Nanobody design against a periplasmic heavy metal sensor

A phenylalanine on a helix, with a lysine and an arginine about one turn along, was the most distinctive residue of this site. The target was a periplasmic heavy metal sensor from unclassified Chloroflexota, possibly just one domain of it. All structures and binding effects here were predicted by computation, and none was measured.

Target: MAGLFGSKKDKRPIDVGLASLVGSDEATAIEFWKKRFELTAAVPNDIARVGALTPQMRELTRIDNLEERKRLTKARLIAFAKLAPEQRQLIAAARRKAFDVDRGVMETDQKLVDELLPTLDASIRSAYPQS

Starting nanobody: QVQLVESGGGLVQAGGSLRLSCAASGSSFALDTMGWYRQAPGKQREVVATSFIDGTTNYADSVKGRFTISRDNDKNTVDLQMNNLKPEDTADYYCRALDFANPYLVLSYWGQGTQVTVSS

A model of the two together, with the target as the first chain:
Amino acid sequence: MAGLFGSKKDKRPIDVGLASLVGSDEATAIEFWKKRFELTAAVPNDIARVGALTPQMRELTRIDNLEERKRLTKARLIAFAKLAPEQRQLIAAARRKAFDVDRGVMETDQKLVDELLPTLDASIRSAYPQS
Amino acid sequence: QVQLVESGGGLVQAGGSLRLSCAASGSSFALDTMGWYRQAPGKQREVVATSFIDGTTNYADSVKGRFTISRDNDKNTVDLQMNNLKPEDTADYYCRALDFANPYLVLSYWGQGTQVTVSS
Repeated sequence: MAGLFGSKKDKRPIDVGLASLVGSDEATAIEFWKKRFELTAAVPNDIARVGALTPQMRELTRIDNLEERKRLTKARLIAFAKLAPEQRQLIAAARRKAFDVDRGVMETDQKLVDELLPTLDASIRSAYPQS
Repeated sequence: QVQLVESGGGLVQAGGSLRLSCAASGSSFALDTMGWYRQAPGKQREVVATSFIDGTTNYADSVKGRFTISRDNDKNTVDLQMNNLKPEDTADYYCRALDFANPYLVLSYWGQGTQVTVSS
């Protein structure tokens, strides 16, 4: 059978949401997160930024495959470090407030961040506050 | 609806070359990434090469130096030039495009695939 549009396979090609990045290369995942963070930082107020960020963290923590969740989280950590300092401050502030919105999700994410961040290059780690 | 149409697959002897093409139709805007994935029999689908809208590219280690991805933003096409082909490059090759324009929604499009067979 020729692989023309209109086959059964062609009618199911679209994935939506964060799950669409499962199986993507690291560079694609980094670019996705960088674009999302830039748009989130451009949201005009703190409450709205928390509202843009928290669902993204919730969706990420719902990815069942741990290795894929680690890979996407690593890409997110790298993307954050590539932001302008002003953007990083806005995202970090929203993240701190997200703990008040969905503590369970944010603690789950933080555990993975704590595991992965030490494995990254020093240039990436320097974008994050020290404890 | 965005549709991806692949072409250029076939049978080739080891050491040979093949060029795959993929055209995106139905899009009035440039897609954020276009790229090639492959799936060999009994293996999971893996990324081969990715081209970003700003012209940067990324390659799997196994194909670096042998494969070249190129993109035409005006036509929304992406090609994969495959040189010095090896039997382990035998797989179904799939075009994929991603659209990140909406920060809350990732749209992913897949082509139907084109078979590449590299004989020894």

Numbering is sequential along each chain, with no antibody scheme, and all mutations were in the nanobody. Initially, its CDR3 ran along the target's P13 to G17 loop and reached the phenylalanine, F32, while CDR2 met the target's D25 to E31.

Round 1 combined L105A, V106T and L107Y and was predicted to bind more weakly than the start. Previously, L105 had rested on the target's V16, and V106 had paired backbones with its G17 and touched its S20 and F32. Trimming one greasy side chain and making another polar may have loosened this stretch, but no reliable pose emerged to show it.

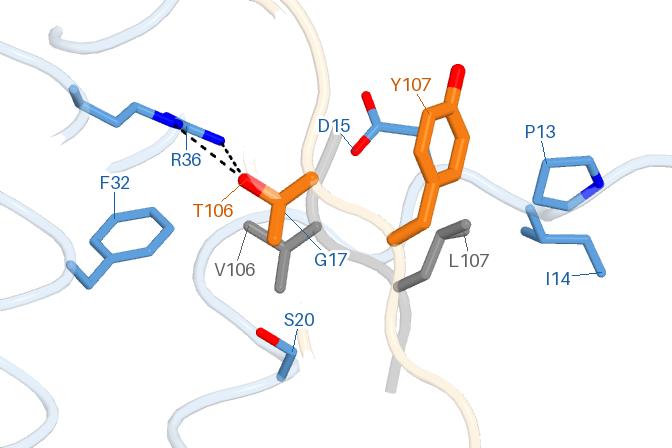
V106T and L107Y near target I14, G17 and F32, with old side chains gray, new ones orange and target residues blue. The close-ups each come from a single predicted structure, whose polar contacts are dashed; a bond that most other predictions lack is treated as absent in the text.

In round 2, F52A, Y104E and L105Y were together predicted to be damaging. Two aromatic rings were removed: F52 had covered the target's A27, T28 and E31, and Y104 its A52. Lost packing was a plausible cause, although the variant could not be placed with confidence.

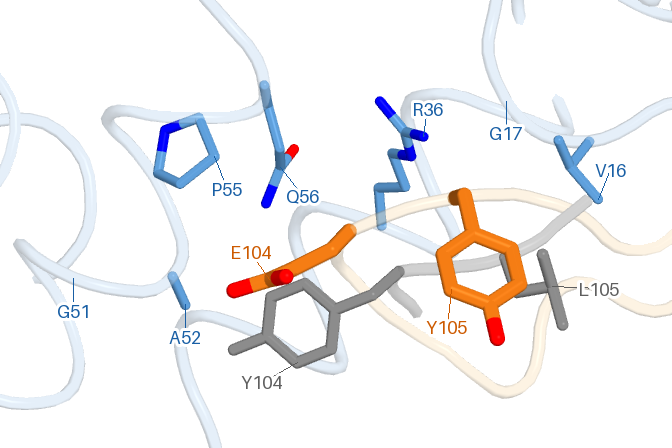
Y104E and L105Y near target V16, A52 and Q56.

Round 3 tried N102G, L105A and V106T, which proved inferior by the score. N102 had made no lasting contact, and the other mutations again altered the residues lying against the target's V16 and F32. The binding geometry was uncertain, and the start remained the running best.

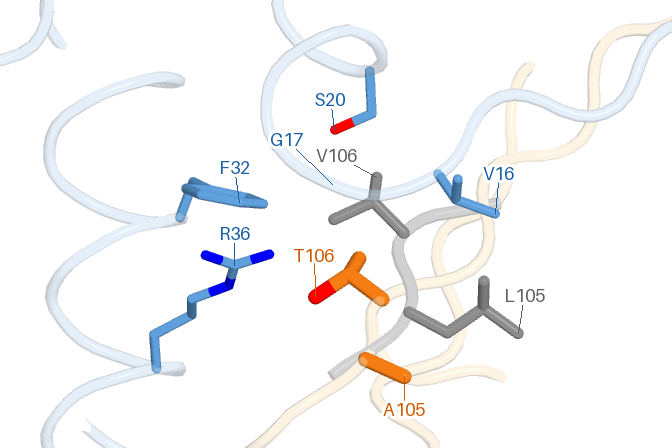
V106T and L105A near target V16, S20 and F32.

With T33V, F52L and L107Y, round 4 was predicted to bind more tightly and became the running best. Valine, which has a methyl in place of threonine's hydroxyl, settled against the target's T28, and Y107 lay on its I14, which leucine had only grazed. These gains perhaps outweighed the looser fit of L52 and the loss of N58's hydrogen bond to the target's D25.

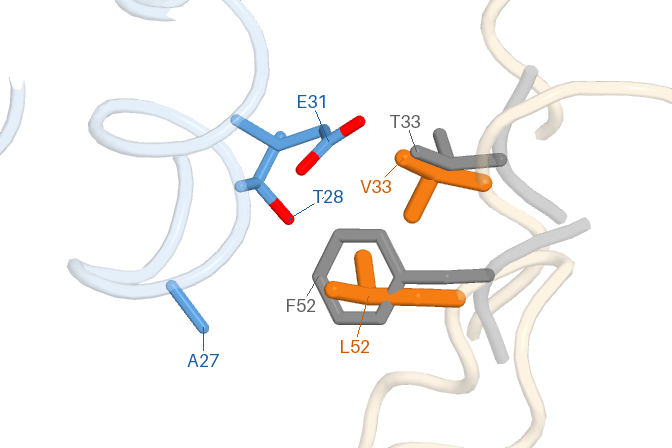
F52L and T33V near target A27, T28 and E31.

Round 5 introduced D32G, P103Y and Y104L, a set predicted to be severely damaging. The nanobody's D32 had formed a salt bridge with the target's K35, which glycine cannot do, and P103 had fitted against the target's R36 and L39. Either change could have mattered, but there was no dependable pose to examine.

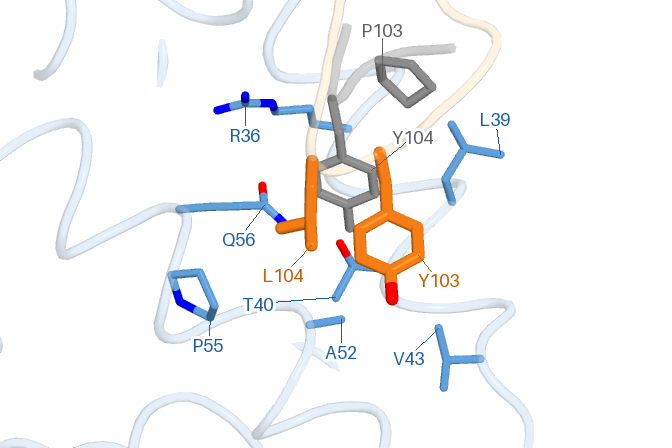
P103Y and Y104L near target R36, L39 and A52.

P103L and V106T, in round 6, were superior by the score and were carried forward. Leucine kept proline's backbone hydrogen bond to the target's R36 and its packing on R36 and L39. Threonine, branched like valine, still touched the target's S20 and F32, and it restored the backbone pairing with G17. The nanobody's R96 and S108 also gained hydrogen bonds to the target's V22 and D15, suggesting a better seated CDR3.

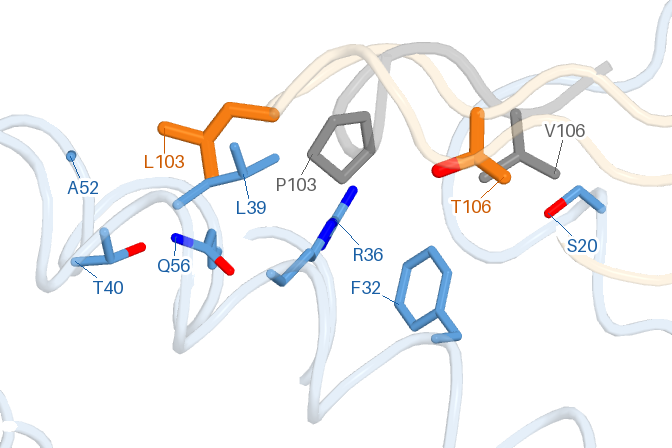
V106T and P103L near target S20, F32, R36 and L39.

Round 7 paired N58V with Y104R and was predicted to bind far more weakly. N58 had been only marginally involved, whereas Y104 had hydrogen-bonded to the backbone of the target's A52. An arginine near the target's R36 might have been repelled, though the complex was too uncertain to tell.

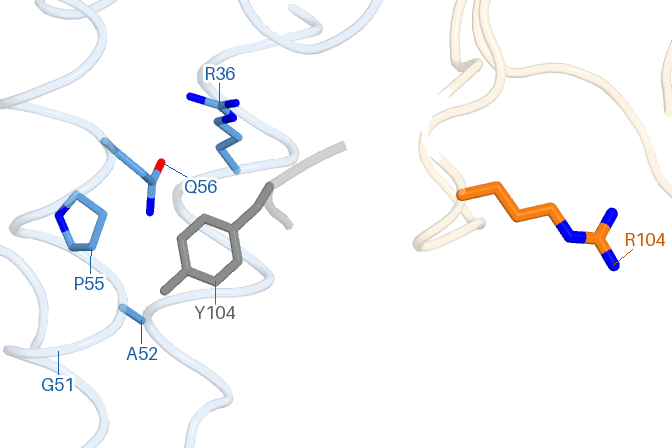
Y104R, laid onto the earlier design's pose, near target R36, A52 and Q56.

N58Q, L103E and S108R made round 8 much inferior by the score, with no trustworthy pose. Glutamate put a charge where leucine had met the target's L39, and arginine added bulk where serine had lain close against its D15 and S20. Both could have disrupted a snug fit.

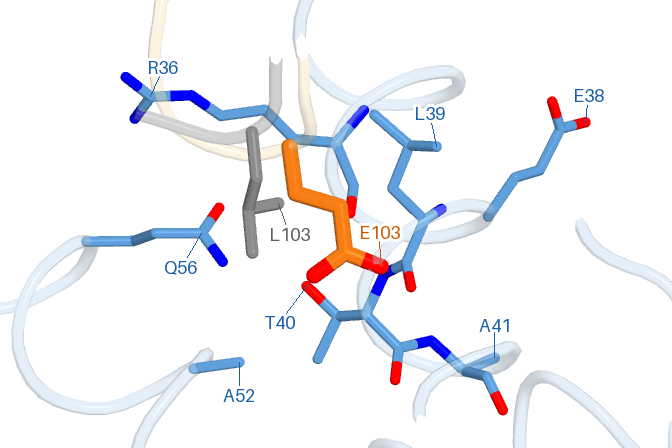
L103E, laid onto the earlier design's pose, near target R36, L39 and T40.

Round 9 brought L98T, L103K and Y109S, predicted to be highly damaging. All three replaced packing residues with polar ones: L98 had touched the target's S20 and T28, L103 its R36 and L39, and Y109 its I14. The cost may have been hydrophobic contact, but the variant had no well-defined placement.

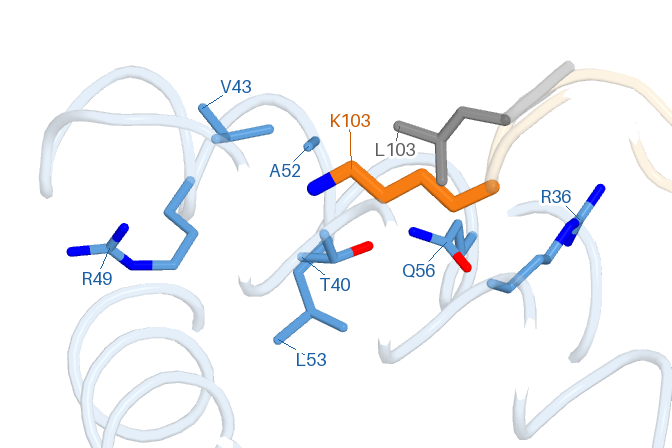
L103K, laid onto the earlier design's pose, near target R36, T40 and Q56.

In round 10, T56S, N102G and L105A were predicted to bind far more tightly, giving a new running best. The mutated residues made little contact before or after, but their neighbours rearranged. T106 exchanged its backbone bond to the target's G17 for bonds to D15 and V16, and Y107 reached the target's P13, while R96 lost its links to the target's D15 and V22. Smaller residues may have let CDR3 reseat. N102G and L105A had both been in the losing set of round 3, so their effect apparently depended on the surrounding sequence.

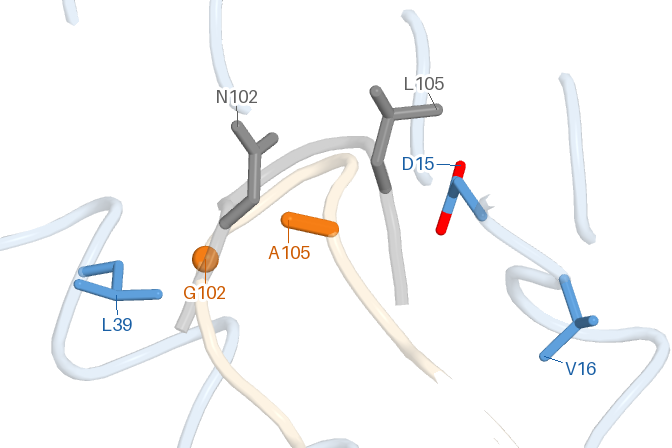
L105A and N102G near target D15, V16 and L39.

Round 11 tested L103Q, Y104V and A105K and came out far inferior by the score. Glutamine gave up most of leucine's packing on the target's R36 and L39. V104 gained a backbone hydrogen bond to R36 and contact with the target's Q56, and K105 leaned on its D15, but these additions seemingly did not compensate.

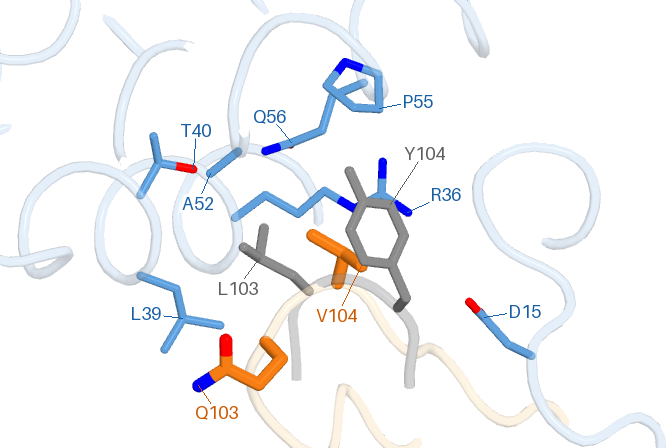
L103Q and Y104V near target R36, L39 and Q56.

For F100R, G102F and Y107D in round 12, the prediction was much weaker binding. F100 had nestled among the target's E31, F32 and K35, and Y107 had covered its P13, I14 and D15. No convincing pose was found, but exchanging both rings for charges probably sacrificed packing and brought like charges near K35 and D15.

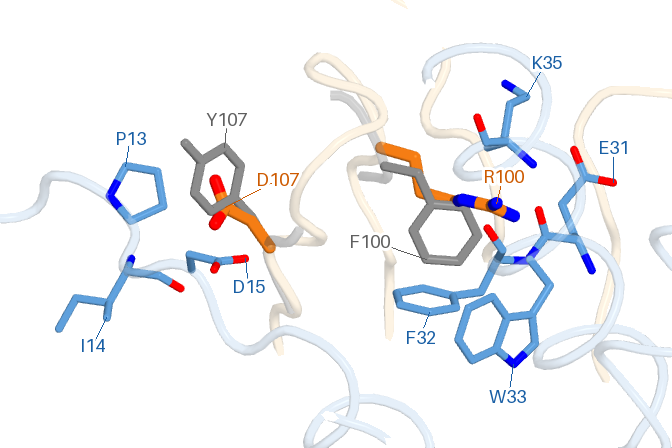
F100R and Y107D, laid onto the earlier design's pose, near target I14, D15, F32 and K35.

Round 13 made S28D, I53L and S108A, which were predicted to be advantageous and joined the running best. Nanobody positions 28 and 53 had no persistent contact in either form, and A108, like serine, only brushed the target. The contacts did not explain the gain.

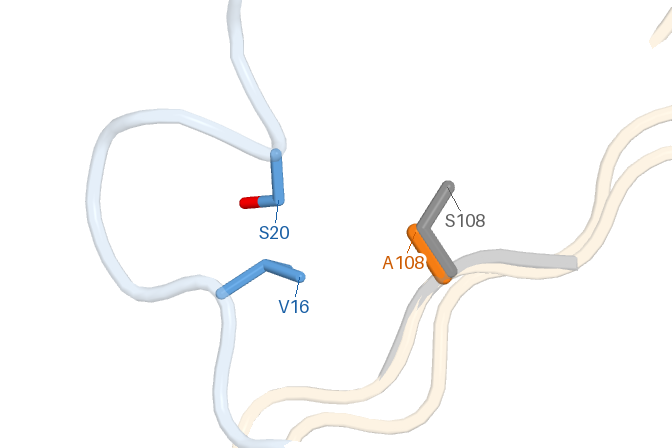
S108A near target V16 and S20.

R96K, Y107L and Y109S, in round 14, were predicted to be strongly damaging. Lysine preserved the hydrogen bond to the backbone of the target's S20, and position 109 remained peripheral. Leucine, however, lost most of tyrosine's contact with the target's P13 to D15. The pose shifted, and despite new contacts by L98 and Y104, both A105 and T106 lost their backbone bonds to the target's D15. The ring may have helped hold that stretch in place.

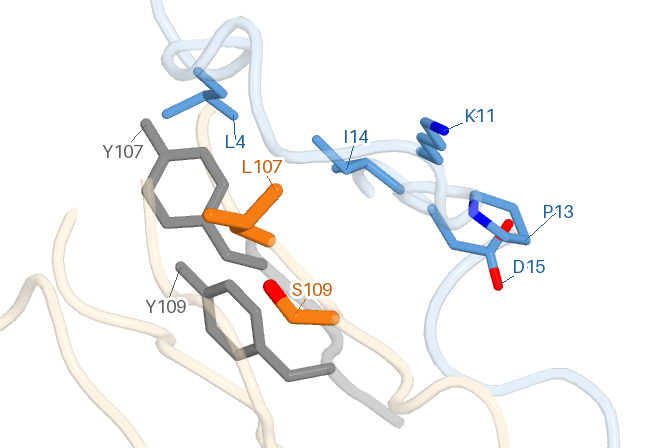
Y107L and Y109S near target P13, I14 and D15.

Round 15 combined T50A, Y104R and T106M and was predicted to bind much more weakly. Alanine removed the hydroxyl with which T50 had bonded to the target's D25, and methionine put a longer chain beside its F32. With the pose unresolved, neither could be singled out, and Y104R had also been in the losing pair of round 7.

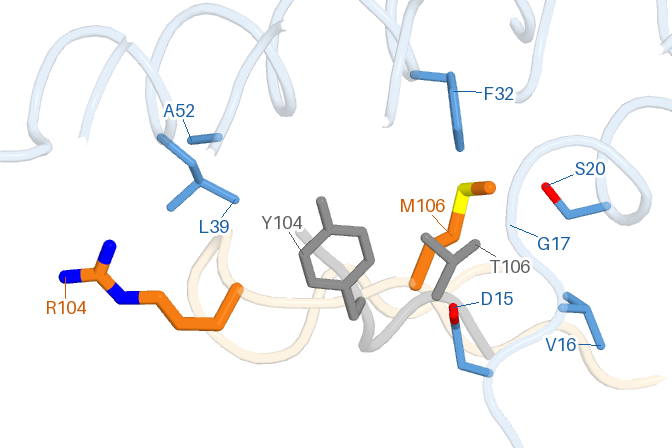
T106M and Y104R, laid onto the earlier design's pose, near target V16, F32 and A52.

The best design overall came from round 13 and carried the mutations of rounds 4, 6, 10 and 13. It was far superior to the start by the score, with a confidently predicted interface.

Final nanobody: QVQLVESGGGLVQAGGSLRLSCAASGSDFALDVMGWYRQAPGKQREVVATSLLDGSTNYADSVKGRFTISRDNDKNTVDLQMNNLKPEDTADYYCRALDFAGLYATYAYWGQGTQVTVSS

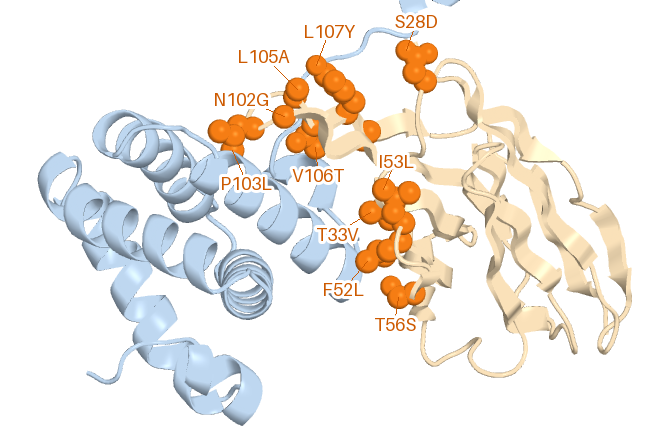
The final complex, with the target pale blue, the nanobody pale orange and side chains that differ from the start as orange spheres.

The predictions favored a binder whose CDR3 carried most of the interface. That meant an aromatic F100 against the target's F32, a nonpolar L103 on its R36 and L39, and a broad Y107 ring over its P13 to D15. Between them, small G102 and A105 and a compact T106 accompanied backbone bonding to the target's D15 and V16. Around this core, the nanobody's D32 supplied a negative charge for the target's K35, V33 a small hydrophobic group for its T28, T50 a hydroxyl for its D25, and R96 a hydrogen bond to its S20 backbone.

The predictions disfavored sets that put charged or polar side chains at nanobody position 103, removed the ring at 100 or 107, replaced Y104, or gave up the partners of the target's K35 and D25. Since mutations always came in groups, these preferences were inferences from combinations, and no single mutation was tested alone.